The target is a thioredoxin family protein from Thermodesulfobacteriota.

Target sequence: MRPWFPLFAALLLGACATGGHMAHHGTAHQRVEGSLASDIAIPFYSLEEGKRMAAEQKRPIIVDFYAPEGCSRCDRFAKHIYNNPEIGRYITENFVLVRINLMGNMTRDEIALGRKYDYQYDCLLVFLDYRGEVIEDLSGKRMCFADFIEPEWFKQYLARAVEENRRRVAGGSS

Starting minibinder sequence: MKEDKYKIVSALRSILSEIKSLKGVGVDPEELIFLERYLERAEKSVDDGDDEQYEFYLRLAIKLLRKILRYIINNIIINN

Predicted complex (target, then binder):
Amino acid sequence: MRPWFPLFAALLLGACATGGHMAHHGTAHQRVEGSLASDIAIPFYSLEEGKRMAAEQKRPIIVDFYAPEGCSRCDRFAKHIYNNPEIGRYITENFVLVRINLMGNMTRDEIALGRKYDYQYDCLLVFLDYRGEVIEDLSGKRMCFADFIEPEWFKQYLARAVEENRRRVAGGSS
Amino acid sequence: MKEDKYKIVSALRSILSEIKSLKGVGVDPEELIFLERYLERAEKSVDDGDDEQYEFYLRLAIKLLRKILRYIINNIIINN
């Protein structure tokens, strides 16, 4: 056995930003829950922890309502977005990523979030600012999964969410 | 009460069963699977006495069913 494999996971936890973020709540694996087939470890947080981290870090939140099995839309999203090295890196560098299992035991806050934003089957994402308030698209609609099928379009939406969050941080911290 | 919620889920399951029996309509099979899962989760929520979770899954089921029915109507009326 190569002794550096465990150290590689520890290095990722300690040196590669995911380790520091995950140390708050102890889920710091080479292949964390929610990690995909890529070698890039994308950390997923609960809604409660993600909101706390976003407030501390002044970062926007991606909330992904997903099904772990039998969801081809979820699989296509993971393939084109999470497993895309450029986009996956952009997400880990600029967002707190929250994942909510539609088929698990959802908390009252998770259910309330889904109801508040008129969640639909084919709209699986909600973008929140650092305070947990929704970030809307240019038309005033909620940004949702159906609008982000194409990776290049999705990256544009990510950039807009980052810029809107920056504007809100600047306005709220003055 | 629980009885009313079970009746609602049962009615929706009956509608799902009728949709599954349709031939040549081309309803997305994944949508049928998710509709069934949402109804199953709604029913389990009634079993557990969890009204908030019941309403959440029932709402998802109704929204998906409406989407499926709209597809069926549009494709039957236009093509037949």

All structures here are computed, and every statement about binding comes from a prediction, not a measurement.

## Step 1: F56W

Binder F56, on helix 3, lies against target L102, M106, I111 and G114. With F56W the design is predicted to bind better, and it becomes the parent. The tryptophan keeps M106, I111 and G114, gives up L102 and reaches R115 and Y119. Its larger ring probably covers more of this mostly nonpolar patch. Binder Y38, R41 and Q53 also gain hydrogen bonds, while K67 loses its salt bridge to target D122.

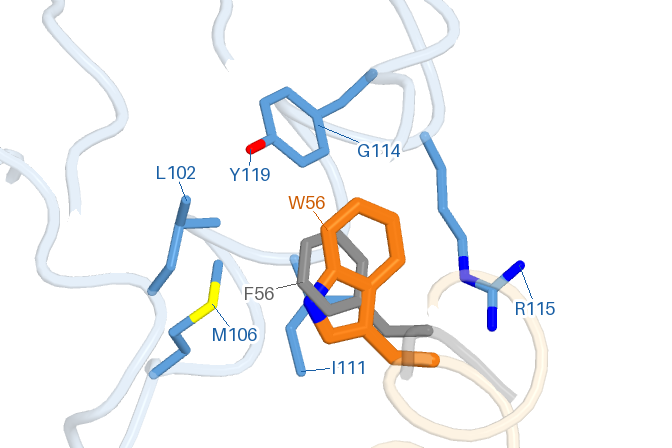
F56W beside target M106, I111, G114, R115 and Y119, with the old side chain gray, the new one orange and target residues blue. In every panel, a dashed line is a polar contact in that particular model; the discussion ignores those that don't recur across predictions.

## Step 2: E30D+F34Y+R41Y

On helix 2, binder E30 hydrogen-bonds to target S72, F34 rests on A67, C71 and M103, and R41 hydrogen-bonds to G104 and N105. The combination is strongly disfavored by the calculation, and the parent stays. No reliable bound structure emerges. A hydroxyl at position 34 may be hard to accommodate among nonpolar neighbors, but the three mutations cannot be separated.

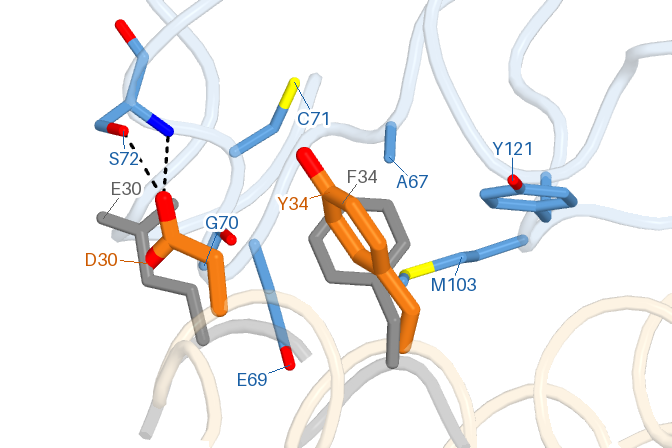
F34Y and E30D near target A67, C71, S72 and M103.

## Step 3: F34L+R37M+L64W

Binder F34 sits against target A67, C71 and M103, R37 also touches M103, and L64 on helix 3 meets Y121. The result is a large predicted loss, so none is kept. The model cannot place this variant with confidence. Leucine might underfill the space of the phenyl ring, or tryptophan might crowd Y121.

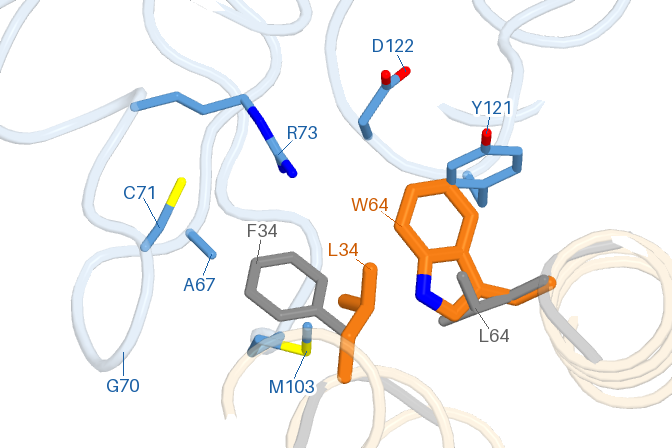
F34L and L64W laid onto the parent's pose, near target A67, C71, M103 and Y121.

## Step 4: R37T

Binder R37 lies along target M103. With R37T alone, the modelled interaction gets weaker and the mutation is dropped. The binding position becomes uncertain, leaving no new contacts to read. Threonine may be too short to reach M103, and its branching near the backbone suits a helix poorly.

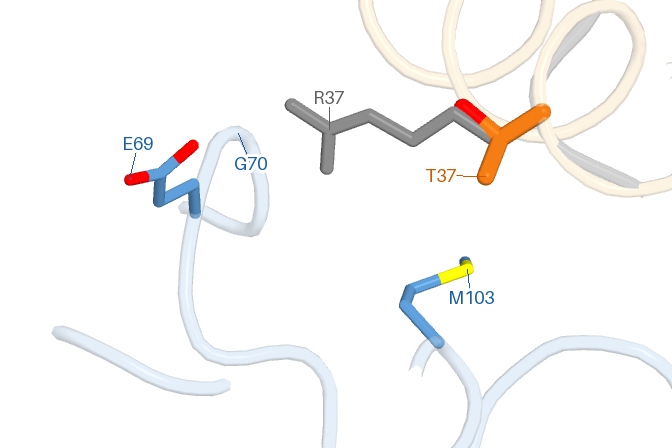
R37T laid onto the parent's pose, near target E69, G70 and M103.

## Step 5: E30D+R37Q+Y38W

Binder E30 bonds to the side chain and backbone of target S72, R37 touches M103, and Y38 contacts M103 and Y121, with a hydrogen bond to the Y121 backbone. This set is favored by the calculation and becomes the parent.

D30 preserves both S72 bonds and adds contact with G70. Q37 still reaches M103, which suggests that a long, unbranched side chain matters more there than charge. W38 hydrogen-bonds to the L102 backbone and lies against Y119 and Y121, plausibly pairing a polar anchor with broad aromatic packing. The credit is shared, though E30D is evidently tolerable and unlikely to explain step 2 alone.

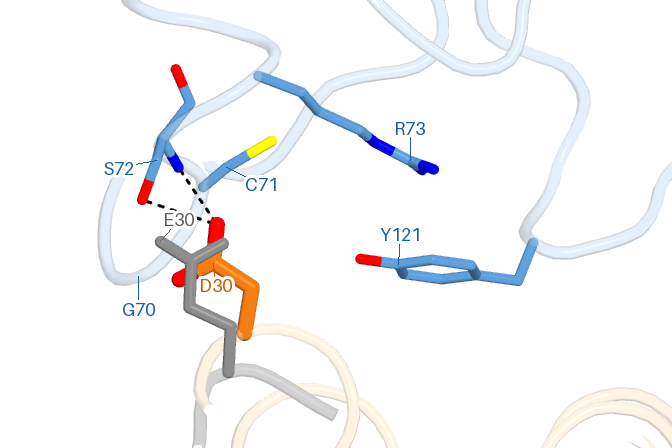
E30D beside target G70, C71 and S72.

## Step 6: K5Q+S14D+R59E

Binder K5 and S14, on helix 1, have no lasting target contact. R59 forms a salt bridge with target D118 and a hydrogen bond to the Y119 backbone. The variant is predicted to bind worse and is set aside. The binder shifts, E59 pairs with target R115, and binder Q53 leaves I111. The charge reversal finds a new partner, so the loss could stem from the shift or from indirect effects of helix 1.

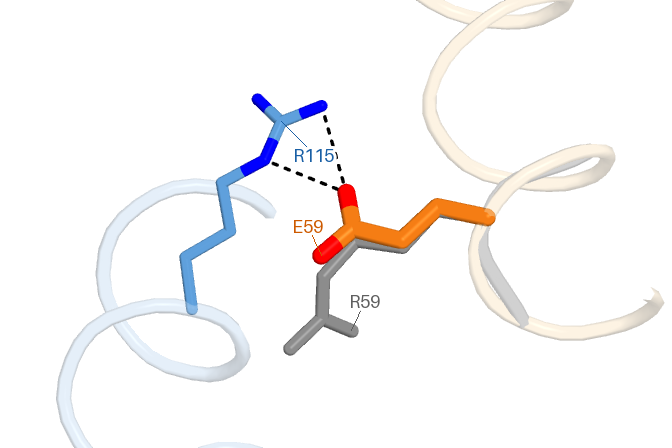
R59E and target R115, with the parent laid onto the new pose.

## Step 7: L60Q

Binder L60, on helix 3, rests against target Y119. L60Q leaves predicted binding about the same, and the parent is retained. Glutamine only grazes Y119, and binder W38 and R59 lose their bonds to L102 and D118. Meanwhile, binder E52 and E55 gain salt bridges to target R115. These changes may cancel, and the leucine contact appears dispensable.

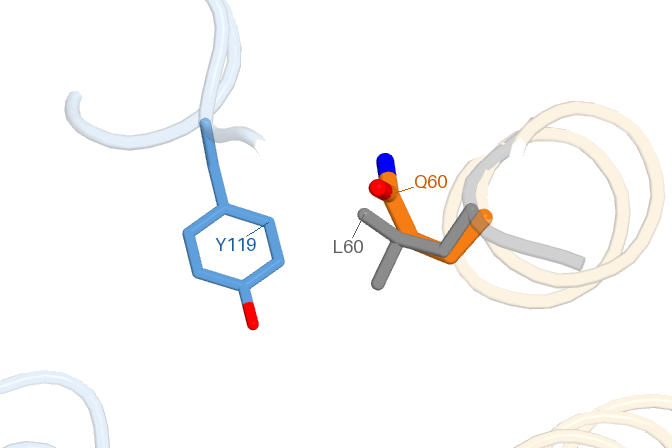
L60Q beside target Y119.

## Step 8: E31I+F34L+E52Q

Binder E31 touches target Y121, F34 contacts A67, C71, M103 and Y121, and E52 forms a salt bridge with R108. By the model, this variant is much less likely to bind, and it is discarded. It has no dependable docked structure. F34L appears in a large loss for the second time, hinting that the ring matters, although removing the charge opposite R108 could also contribute.

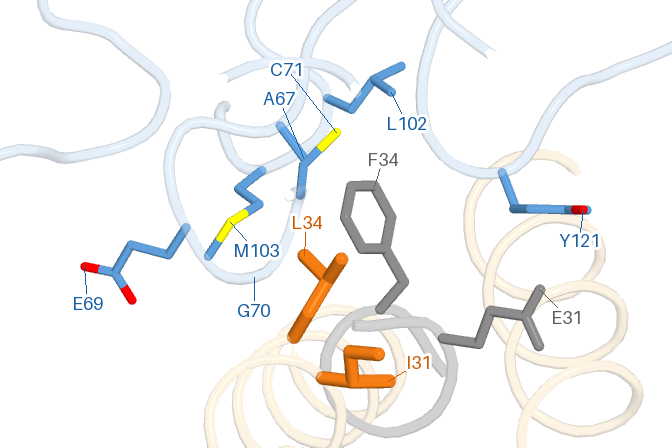
F34L and E31I near target A67, C71, M103 and Y121.

## Step 9: W56Y

Binder W56 covers target M106, I111, G114 and R115. With tyrosine there, the modelled interaction gets far weaker, so tryptophan stays. No bound arrangement is predicted with confidence. Smaller size is probably not the whole reason, since phenylalanine supports an interface in the starting design. The tyrosine hydroxyl may end up against nonpolar surface without a hydrogen-bond partner.

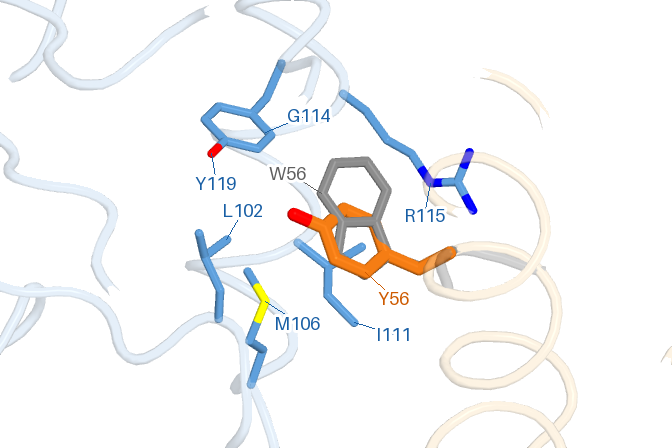
W56Y laid onto the parent's pose, near target M106, I111, G114 and R115.

## Step 10: Q53R+E55A+L64I

On helix 3, binder Q53 bonds to the backbone of target M106 and touches I111, E55 brushes R115, and L64 lies on Y121. Together the mutations give a large predicted loss and are not carried forward. The pose is too uncertain to show why. Adding an arginine and removing a glutamate may be unfavorable near target R108 and R115, and isoleucine may fit Y121 less well.

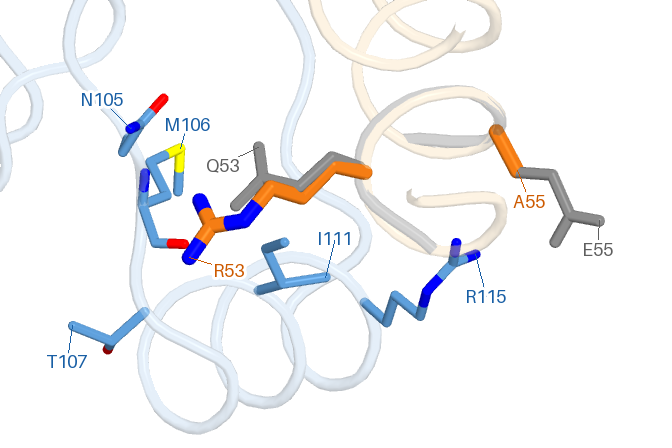
Q53R and E55A laid onto the parent's pose, near target M106, I111 and R115.

## Step 11: E31M+R59E+K67R

Binder E31 contacts target Y121, R59 bonds to D118 and the Y119 backbone, and K67, in this parent, forms a salt bridge with D122. The variant is predicted to bind better and takes over as parent.

M31 lies on Y121 and adds a backbone hydrogen bond to it. E59 switches to target R115, while R67 only skims Y121 and D122. Methionine's flexible, nonpolar chain plausibly suits the tyrosine ring. Because R59E also appears in the loss at step 6, its value seems to depend on the accompanying mutations, and it cannot be credited alone.

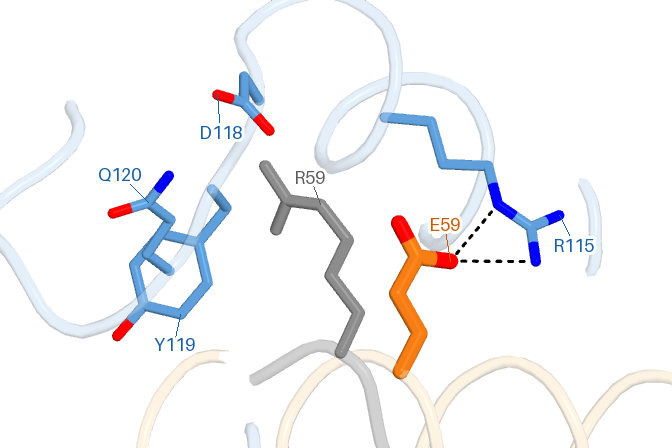
R59E among target R115, D118, Y119 and Q120.

## Step 12: L64V+R67G+Y71H

Binder L64 rests on target Y121, R67 lightly touches Y121 and D122, and binder Y71 has no stable contact. The calculation strongly disfavors this set, and the parent is unchanged. V64 still meets Y121, but G67 and H71 make no lasting contact. Binder M31 and W38 lose their hydrogen bonds, and new salt bridges from D28 and D30 to target R73 do not compensate. Glycine and valine both favor helices less than the residues they replace, which may loosen helix 3.

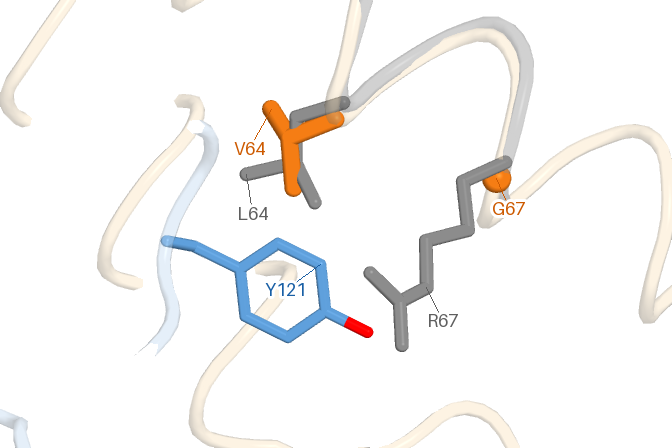
L64V and R67G near target Y121, with the parent laid onto the new pose.

## Step 13: W38H+Y57F+R67T

Binder W38 bonds to the backbone of target L102 and contacts M103, Y119 and Y121. Y57 bonds to the L102 and G104 backbones and touches L102 and M106, while R67 is peripheral. The modelled interaction gets weaker, and the mutations are dropped. H38 retains only M103, F57 only M106, and T67 has no stable contact. The likely cost is the smaller ring at 38 together with the missing hydroxyl at 57, which leave this target loop without their hydrogen bonds.

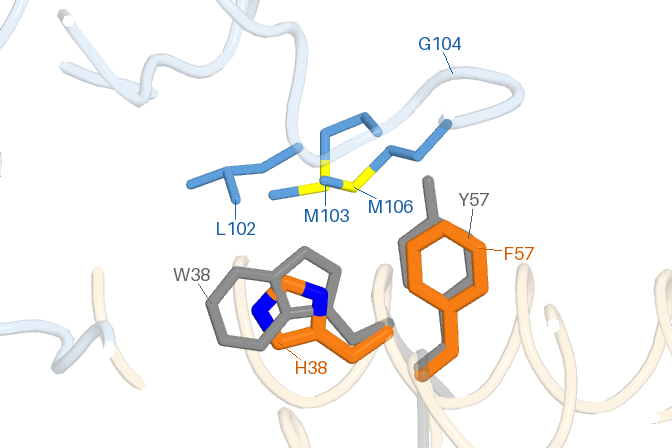
Y57F and W38H near target L102, M103, G104 and M106, with the parent laid onto the new pose.

## Step 14: I33S+R41Q+Q53L

Binder I33 touches target G70, R41 touches M103, and Q53 contacts N105 and bonds to the M106 backbone. This combination brings a predicted gain and becomes the parent. S33 only grazes E69 and G70. Q41 adds a hydrogen bond to the M103 backbone, L53 lies against N105 and M106, and binder Q37 gains a bond to the E69 backbone. Nonpolar packing on M106 and added backbone bonds could both help, but no mutation is isolated.

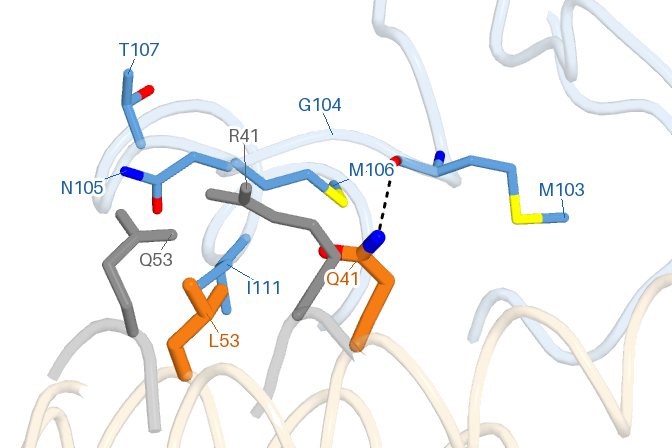
Q53L and R41Q beside target M103, G104, N105 and M106.

## Step 15: Y57M+K63R+L64M

Binder Y57 bonds to the backbones of target L102 and G104, K63 pairs with D118 and touches Q120, and L64 rests on Y121. The variant is predicted to bind far worse and is not kept. M57 makes only faint contact with the loop, R63 trades the salt bridge for a bond to the Y117 backbone, and M64 loses Y121. Binder Q41 also lets go of M103. As in step 13, losing the Y57 hydroxyl is a plausible cause, though all three positions give something up.

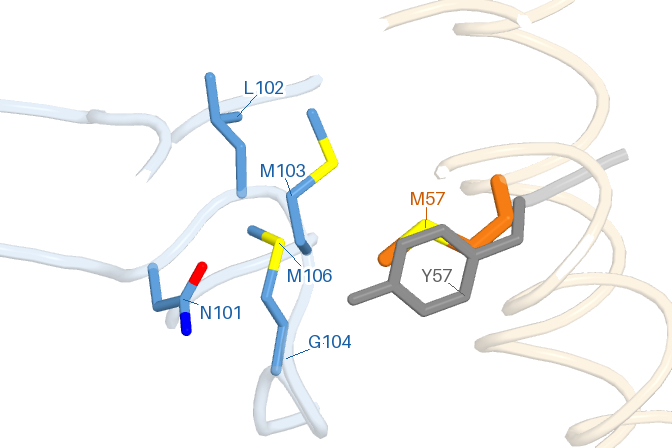
Y57M near target L102, G104 and M106.

## Step 16: I8A+S14D+S17A

Binder I8, S14 and S17 lie on helix 1, without lasting target contacts. Predicted binding is essentially unchanged, and the parent stays. The new side chains also stay clear of the target, which probably explains the small effect. This makes S14D a less likely sole cause of the loss in step 6.

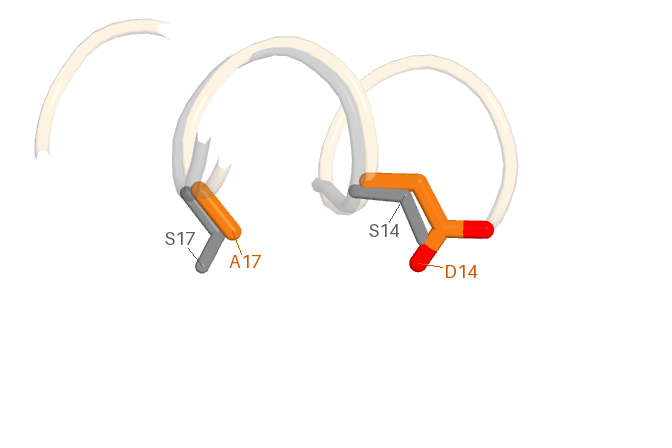
S14D and S17A, with no target residue close enough to draw.

## The final design

The best design comes from step 14 and carries E30D+E31M+I33S+R37Q+Y38W+R41Q+Q53L+F56W+R59E+K67R. It is predicted to bind far better than the start, with a confidently modelled interface.

Final sequence: MKEDKYKIVSALRSILSEIKSLKGVGVDPDMLSFLEQWLEQAEKSVDDGDDELYEWYLELAIKLLRRILRYIINNIIINN

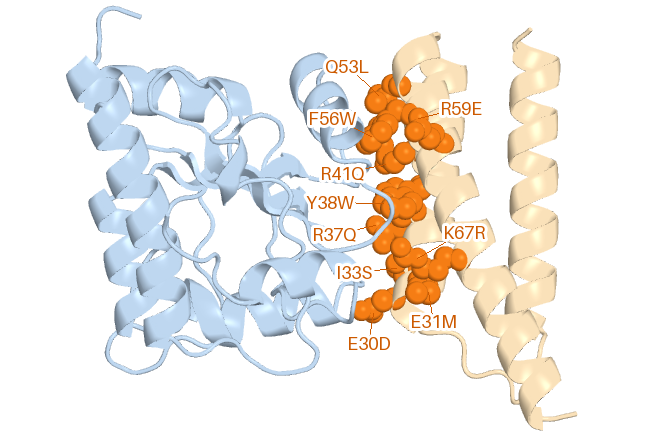
The final complex, with the target pale blue, the binder pale orange and side chains that differ from the start as orange spheres.

## What the target wants

The predictions favor an aromatic core on binder helices 2 and 3. The clearest preference is tryptophan at 56, covering target M106, I111, G114 and R115. Evidence from combined mutations supports F34 against A67, C71, M103 and Y121, with W38 and Y57 both packing on the L102–G104 loop and donating hydrogen bonds to its backbone.

Around this core, the favored design has glutamines at 37 and 41 to reach M103 and bond to target backbone, and nonpolar M31, L53 and L64 against Y121 or M106. D30 hydrogen-bonds to target S72, and binder E52, E59 and K63 complement target R108, R115 and D118. Position 60 accepts glutamine, and the helix 1 changes at 8, 14 and 17 together matter little.

The predictions argue most directly against tyrosine at 56 and threonine at 37. Replacing F34, Y57 or L64, shrinking W38, or putting glycine in helix 3 also accompanies predicted losses, though always alongside other mutations.